# Shaping a minibinder against a *Segatella baroniae* lipoprotein

The target is a putative lipoprotein from *Segatella baroniae*, or possibly one domain of it.

Target sequence: MLFKQNIFLLSLFLLATSCGHSHGDGREKVLDGFADAYFNYDFQTAAQFCSPESSKWLRYEASQMTQADVDRLASKGFGAAHSIVDVENLSDSLAQYTLDVNDYYATAALDSVGRVVDHMLFKVSLRRRNNNWEVVLDSPLRPYKPYQNK

Starting binder sequence: SKEMKEILKILEKIKKIMRKILRKLKKLVEKNPKDEKLKKAYENFKEIFENFSFELLILRQKDLKNQ

Predicted complex (target, then binder):
Amino acid sequence: MLFKQNIFLLSLFLLATSCGHSHGDGREKVLDGFADAYFNYDFQTAAQFCSPESSKWLRYEASQMTQADVDRLASKGFGAAHSIVDVENLSDSLAQYTLDVNDYYATAALDSVGRVVDHMLFKVSLRRRNNNWEVVLDSPLRPYKPYQNK
Amino acid sequence: SKEMKEILKILEKIKKIMRKILRKLKKLVEKNPKDEKLKKAYENFKEIFENFSFELLILRQKDLKNQ
């Protein structure tokens, strides 16, 4: 009796899940998971969607939060939500999304007082590595201002 | 819990002290820009501070969810 057949059944299951029409959606599932966590300051969960080298920027953002920021977030009562308003496919393995984040808490470091803002735009990059998509941070995420003069 | 809130208050005080130390180290590095050992010590302490801050945020958020 060949009890190793579980390995082959697992392989068939993986092939079925990789058969196709959800791979592009797999990218946006990663983006959505990251954004739901990151823009609600759940950096532990957000780190699970990021490349390993990106995690230092989550730690940096945590270090910039004041005790007042944490207290205001706790009293806010509702989370930030996001929607995708643009996507740019830079290559087969690199994409940049523009997100509209609603009810975003802007920390005191970003906004001198710390307050909830109705809409804030962010650009978020994803990279495919080993056939899996991940968020890549090479700096702290900052608001994107499409009409700003240079 | 009451014990967790007391621990969190102490950790916040520790974070404030670490930030003061980090500011002093940064000024010292700026005065001694060719001292590579000092610069390395500053960068190492900055990383410790950021890691501490991250863990403190997680604990704070957990405590608030348990209220």
């Amino acid at each position: 009796m060949l009890f190793k057949q579980n390995i082959f059944l697992l392989s068939l299951f993986l092939l079925a899940t990789s058969c196709g029409h959800s791979h592009g959606d797999g990218r946006e599932k990663v983006l959505d998971g990251f954004a739901d966590a990151y823009f609600n300051y759940d950096f532990q969960t957000a780190a699970q969607f990021c490349s390993p080298e990106s995690s230092k920027w989550l730690r940096y953002e945590a270090s910039q939060m004041t005790q007042a920021d944490v207290d205001r977030l706790a009293s806010k009562g509702f989370g930030a939500a996001h929607s995708i308003v643009d996507v740019e496919n830079l290559s087969d393995s690199l994409a940049q999304y523009t997100l509209d984040v609603n009810d975003y808490y802007a920390t005191a470091a970003l906004d001198s007082v710390g307050r909830v803002v109705d809409h804030m735009l962010f650009k978020v990059s994803l990279r495919r590595r080993n056939n899996n998509w991940e968020v890549v941070l090479d700096s702290p995420l900052r608001p994107y201002k499409p009409y700003q003069n240079k | 819990s009451k014990e967790m809130k007391e621990i969190l208050k102490i950790l916040e005080k520790i974070k404030k002290i670490m930030r003061k130390i980090l500011r002093k180290l940064k000024k010292l590095v700026e005065k001694n820009p060719k001292d590579e050992k000092l610069k390395k010590a500053y960068e190492n302490f900055k990383e410790i501070f950021e890691n501490f801050s991250f863990e403190l945020l997680i604990l704070r958020q957990k405590d608030l969810k348990n209220q």

Nothing here is measured in an assay: every structure and every effect on binding is a model's prediction.

## Around the target's Arg59 and Ser63

What is the verdict on aspartate in place of the binder's Glu12 and glycine in place of its Glu50: tighter, looser or the same? Far looser, the model predicts. Glu12, in the first helix, rests against the target's Gln67, and Glu50, in the second, against its Arg59 and Tyr60. The variant cannot be placed reliably on the target. Both mutations shorten the binder's reach, and glycine may also weaken the helix.

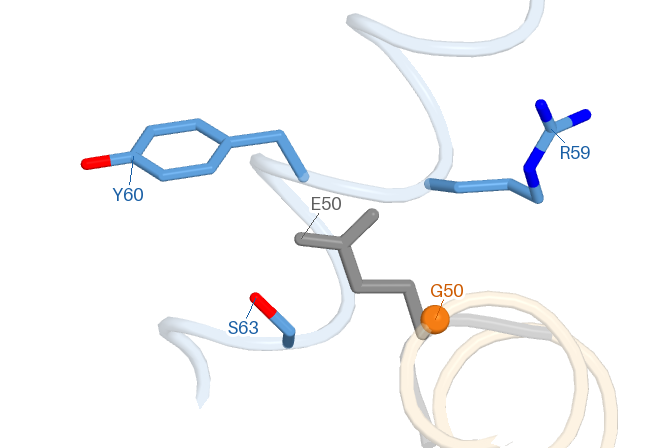
Glycine in place of Glu50 near the target's Arg59, Tyr60 and Ser63, with the old side chain gray, the new residue orange and the target's residues blue. Only one of the repeated predictions is pictured each time, with dashes for its possible hydrogen bonds; a bond that most other predictions lack is treated as absent in the text.

Do methionine in place of Phe49 and aspartate in place of Glu50 reduce predicted affinity? Yes, they reduce it. Phe49 lies against the target's Ser63, which methionine only grazes. Asp50 still meets the target's Arg59 and forms a hydrogen bond to Ser63, but no longer reaches Tyr60. The binder's Glu12 also leaves the target's Gln67. The new bond apparently cannot repay the lost packing.

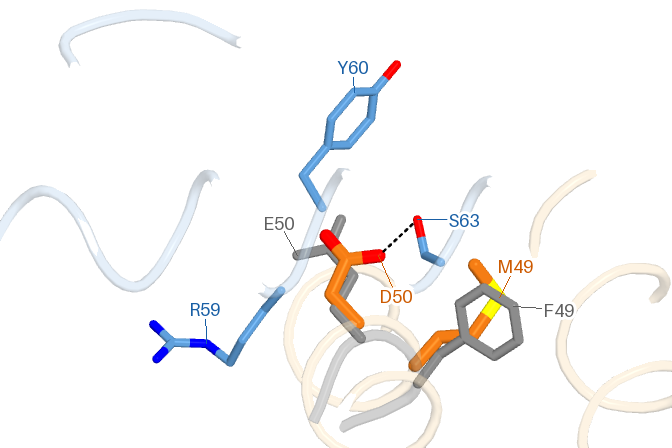
Methionine in place of Phe49 and aspartate in place of Glu50, with the target's Arg59, Tyr60 and Ser63.

Do lysine in place of Glu12, tyrosine in place of Phe49 and glutamine in place of Phe54 hurt binding? Yes, the prediction is much worse, with no dependable pose. Phe54 covers the target's Phe43, Gln44, Leu58, Arg59 and Ala62, a largely nonpolar patch. A polar amide may suit it poorly, though the charge reversal at 12 or the added hydroxyl at 49 could also contribute.

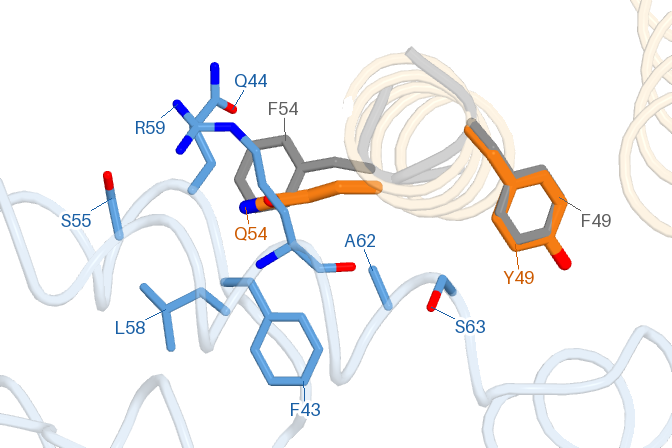
Glutamine in place of Phe54 and tyrosine in place of Phe49, laid onto the earlier pose beside the target's Phe43, Ala62 and Ser63.

Is binding tighter, looser or the same with aspartate in place of Glu12, lysine in place of Glu50 and methionine in place of Phe54? It is predicted to be much looser, and the binder's position becomes uncertain. Methionine keeps position 54 nonpolar, but lysine brings a positive charge near the target's Lys56 and Arg59. Repulsion is plausible, although this trial cannot separate the mutations.

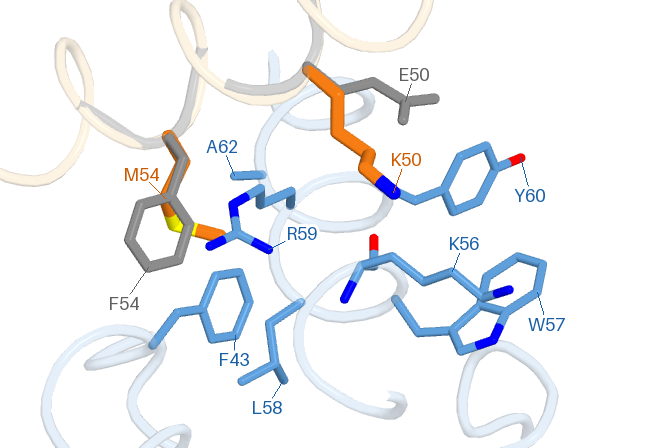
Methionine in place of Phe54 and lysine in place of Glu50, superimposed on the earlier pose with the target's Phe43, Lys56, Arg59 and Tyr60.

Does leucine in place of Phe54 reduce the binder's affinity? No, it raises the predicted affinity. Leucine keeps the packing against the target's Phe43, Arg59 and Ala62 while giving up Gln44 and Leu58. Lost contacts hardly explain a gain, but a compact side chain that favors helices may sit more comfortably here than the ring. This variant becomes the parent sequence, on which further mutations are made.

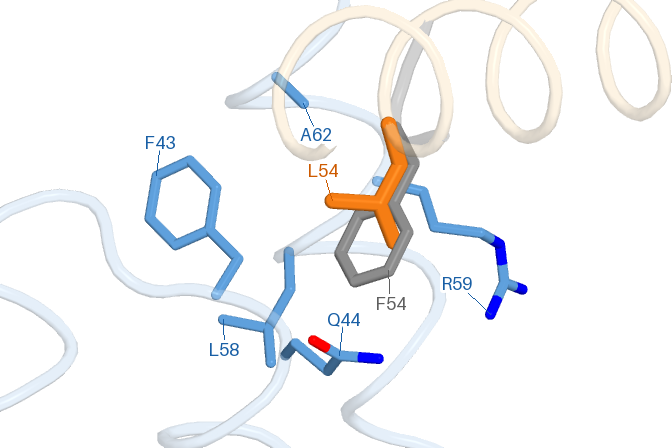
Leucine in place of Phe54, with the target's Phe43, Gln44, Leu58, Arg59 and Ala62.

## Toward the target's Val70 and Ala74

Do alanine in place of Ser53, lysine in place of Ile58 and histidine in place of Leu64 hurt binding? Yes, severely in the model, which finds no convincing complex. In the parent sequence these residues meet the target's Ser63, Gln44 and Ala74, respectively. Exchanging nonpolar side chains for charged or polar ones may spoil that packing, and the loss of the serine hydroxyl may matter too.

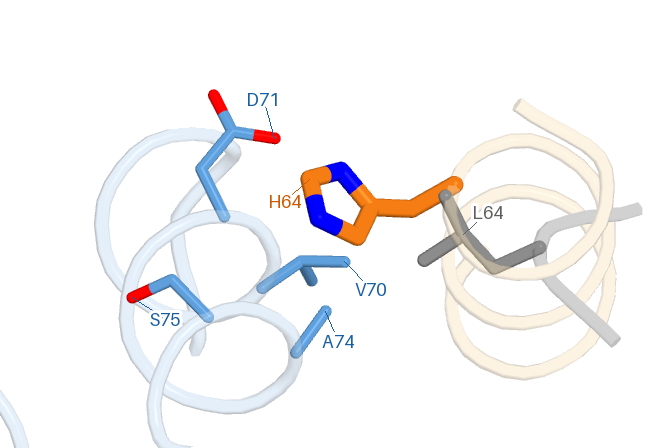
Histidine in place of Leu64, with the target's Val70, Asp71 and Ala74.

What about methionine in place of Arg60 and alanine in place of Leu64: tighter, looser or unchanged? Tighter, by prediction. Arg60 leans on the target's Gln67 and forms a salt bridge with its Asp71. Methionine gives up the bridge and lies against Gln67 and Val70. Ala64 only brushes the target's Val70 and Ala74, where leucine packed on Ala74. The binder's Glu12 also trades packing on Gln67 for a hydrogen bond to its backbone.

Exposed salt bridges often contribute little because water competes for both charges, so nonpolar contact with Val70 may be worth more. Neither mutation is tested alone, and both pass into the parent sequence.

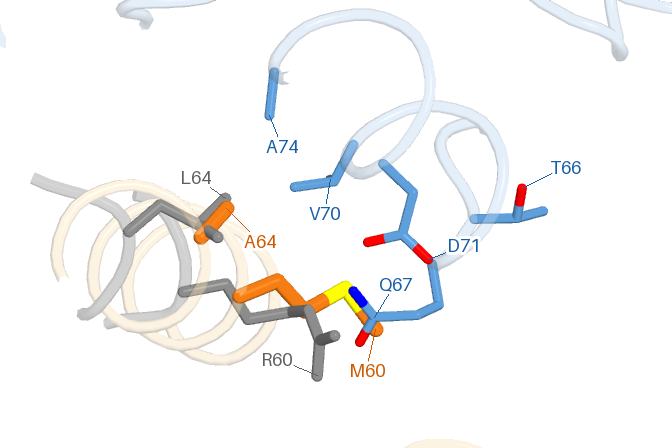
Methionine in place of Arg60 and alanine in place of Leu64, with the target's Gln67, Val70, Asp71 and Ala74.

## Along the target's Tyr41, Phe43 and Ala62

Does putting isoleucine in place of both Ser53 and Leu54 reduce affinity? Yes, the expected loss is large, and no reliable pose emerges. Ser53 sits against the target's Ser63, and Leu54 against its Arg59 and Ala62. Isoleucine adds bulk at 53 and branches next to the backbone at both sites, which may crowd the helix against the target.

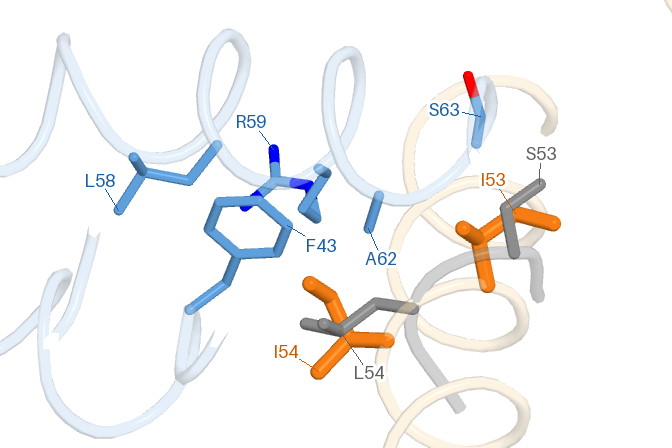
Isoleucine in place of both Ser53 and Leu54, with the target's Phe43, Arg59, Ala62 and Ser63.

Do glutamine in place of Glu50, isoleucine in place of Leu57 and glutamate in place of Gln61 hurt binding? Yes, predicted binding falls sharply, leaving the pose unresolved. Position 50 loses its charge beside the target's Arg59, and position 57 changes shape against its Phe43, Ala62 and Met65. Gln61 touches the target's Val70 and hydrogen-bonds to the backbone of its Tyr41. If that bond needs a donor, glutamate cannot normally supply one. Any of these changes could be responsible.

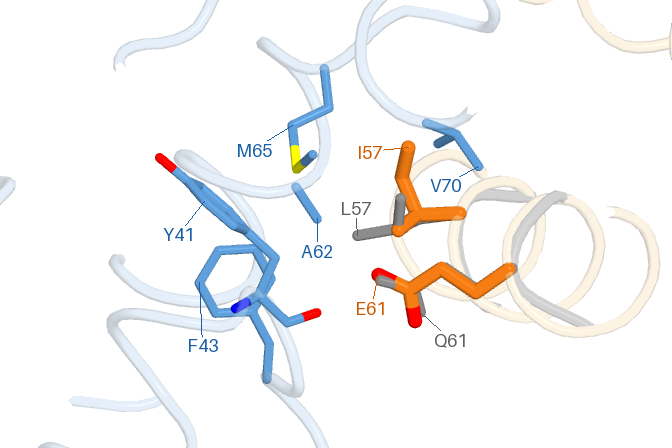
Isoleucine in place of Leu57 and glutamate in place of Gln61, laid onto the earlier pose with the target's Tyr41, Phe43, Ala62, Met65 and Val70.

Which way does binding move with glutamate in place of Lys15, lysine in place of Glu50 and arginine in place of Leu54? It becomes far looser in the prediction, without a trustworthy pose. Lys15 hydrogen-bonds to the backbone of the target's Ser63 and Met65, a role glutamate is ill equipped to fill. The other mutations bring positive charges toward the target's Arg59, which probably repels them.

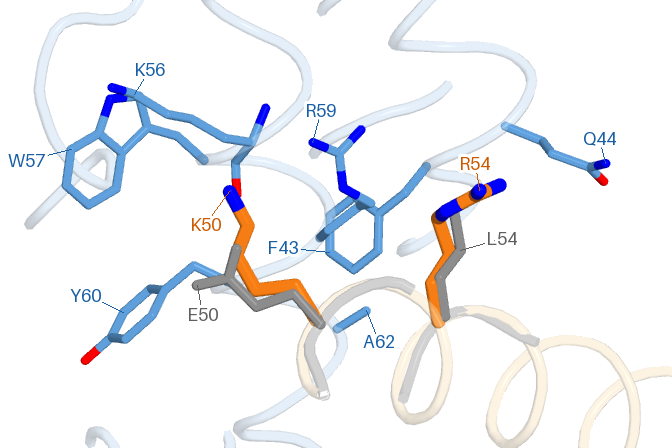
Arginine in place of Leu54 and lysine in place of Glu50, overlaid on the earlier pose with the target's Phe43, Lys56, Arg59 and Ala62.

Does histidine in place of Leu57 reduce affinity? Yes, it greatly reduces the computed affinity. Histidine still meets the target's Phe43, Ala62 and Met65, and even adds a hydrogen bond to the backbone of its Tyr41. Elsewhere, the binder's Glu12 regains packing on Gln67, while its Glu50 loses Tyr60. These contacts alone do not explain so large a drop. A likely cost is removing water from a polar ring to seat it among nonpolar side chains.

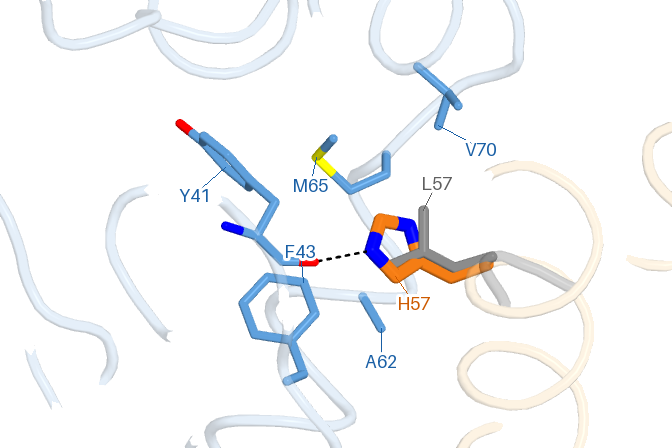
Histidine in place of Leu57, with the target's Tyr41, Phe43, Ala62 and Met65.

Is binding hurt by histidine in place of Leu54, leucine in place of Gln61 and aspartate in place of Ala64? Yes, it is predicted to suffer badly, and the binder finds no settled position. Histidine brings polarity to the patch around the target's Ala62, leucine cannot make the side-chain bond to its Tyr41, and aspartate adds negative charge near its Asp71. Each is a plausible liability.

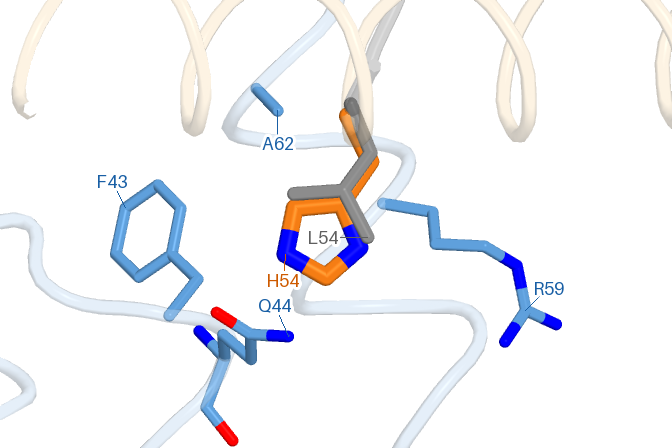
Histidine in place of Leu54, with the target's Phe43, Gln44, Arg59 and Ala62.

With glutamate in place of Asn51, leucine in place of Gln61 and phenylalanine in place of Ala64, is binding tighter, looser or the same? Much looser, according to the model. Asn51 hydrogen-bonds to the target's Arg59, whereas glutamate merely rests against it, despite their opposite charges. Leu61 loses the backbone bond and only skims the target's Tyr41, Val70 and Leu73. Phe64 does pack on the target's Ala74, but that apparently cannot offset the lost hydrogen bonds.

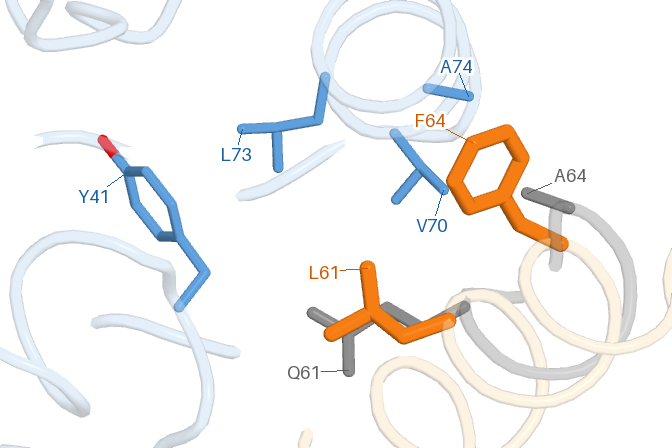
Leucine in place of Gln61 and phenylalanine in place of Ala64, with the target's Tyr41, Val70, Leu73 and Ala74.

## Around the target's Met65 loop and its neighbors

Do glutamine in place of Lys15, histidine in place of Ile58 and tyrosine in place of Ala64 reduce affinity? Yes, the predicted reduction is large. Gln15 makes no lasting contact, giving up lysine's backbone bonds. His58 keeps the packing on the target's Gln44 and adds a hydrogen bond to it. Tyr64 covers the target's Val70, Asp71 and Ala74 and bonds to Asp71.

Elsewhere, the binder's Leu54 reaches Gln44, its Met60 loses Gln67, and its Glu12 swaps the bond to Gln67 for packing. With gains and losses this mixed, the contacts give no clear explanation.

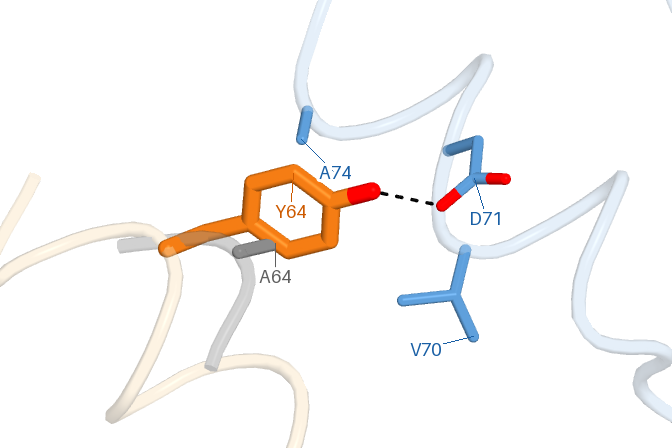
Tyrosine in place of Ala64, with the target's Val70, Asp71 and Ala74.

Do lysine in place of Glu6, tryptophan in place of Lys15 and alanine in place of Lys46 hurt binding? No, they are predicted to help. Positions 6 and 46 have no steady contact with the target before or after. Trp15 gives up lysine's backbone bonds and lightly touches the target's Ser63, Met65, Thr66 and Leu110. The binder's Glu12 and Arg19 lose their backbone bonds to Gln67 and Ser63, while its Glu50 gains a salt bridge with the target's Lys56.

That bridge, or loose cover from the tryptophan ring, may help, but no single mutation can take the credit. All three join the parent sequence.

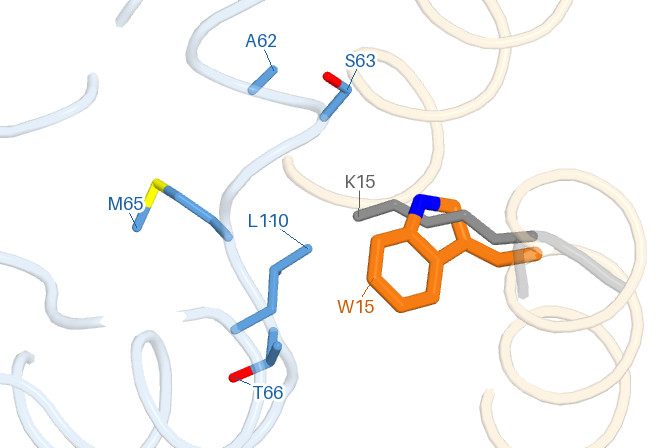
Tryptophan in place of Lys15, with the target's Ser63, Met65, Thr66 and Leu110.

What is the verdict on lysine in place of Leu57, leucine in place of Ile58 and phenylalanine in place of Met60? Predicted binding is far looser, with no credible pose. Lysine puts a charge where leucine meets the target's Phe43, Ala62 and Met65, probably a costly exchange. The altered shape beside the target's Gln44 may also contribute, as may a rigid ring where methionine follows its Thr66, Gln67 and Val70.

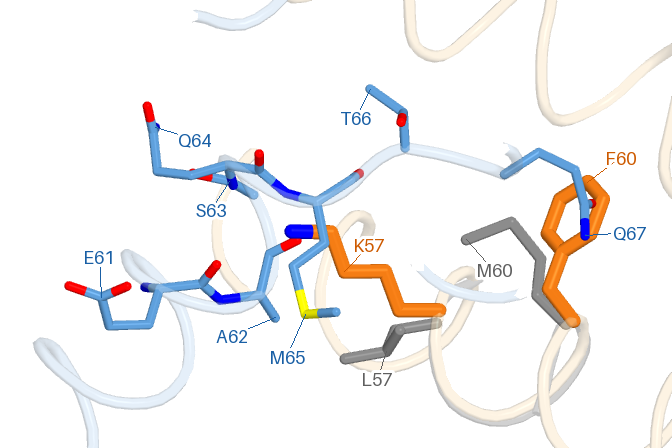
Lysine in place of Leu57 and phenylalanine in place of Met60, laid onto the earlier pose with the target's Ala62, Met65, Thr66 and Gln67.

## What this target wants from a binder

The best design carries Lys6, Trp15, Ala46, Leu54, Met60 and Ala64. It is predicted to bind far better than the starting design, and the model is confident of its interface.

Final binder sequence: SKEMKKILKILEKIWKIMRKILRKLKKLVEKNPKDEKLKKAYENFAEIFENFSLELLILMQKDAKNQ

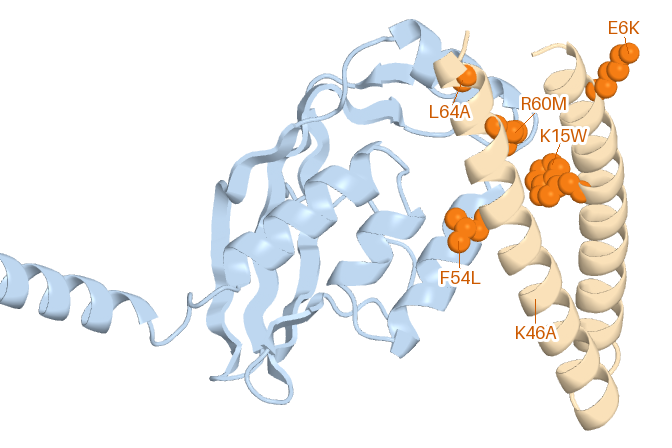
The whole final complex, with the target pale blue, the binder pale orange and the side chains that differ from the start as orange spheres.

The binder's second helix carries the interface. The predictions favor leucine at 54, against the target's Arg59 and Ala62, and at 57, against its Phe43, Ala62 and Met65. These are the firmest lessons, since single mutations show leucine outperforming phenylalanine at 54 and histidine at 57.

The other preferences rest on combined mutations. The predictions favor an acidic Glu50 beside the target's Lys56 and Arg59, with Asn51 hydrogen-bonding to Arg59 and Gln61 to the backbone of the target's Tyr41. They favor Phe49 and a small Ser53 against the target's Ser63, Ile58 against its Gln44, and a flexible, nonpolar Met60 across its Thr66, Gln67 and Val70. Alanine suffices at 64, and tryptophan is accepted at 15.

The predictions argue against polar or charged side chains at 54 and 57, positive charge at 50, and giving up the hydrogen bonds at 51 and 61. They also argue against adding bonds for their own sake: on this target, a side chain that suits its surroundings appears to matter more than an extra contact.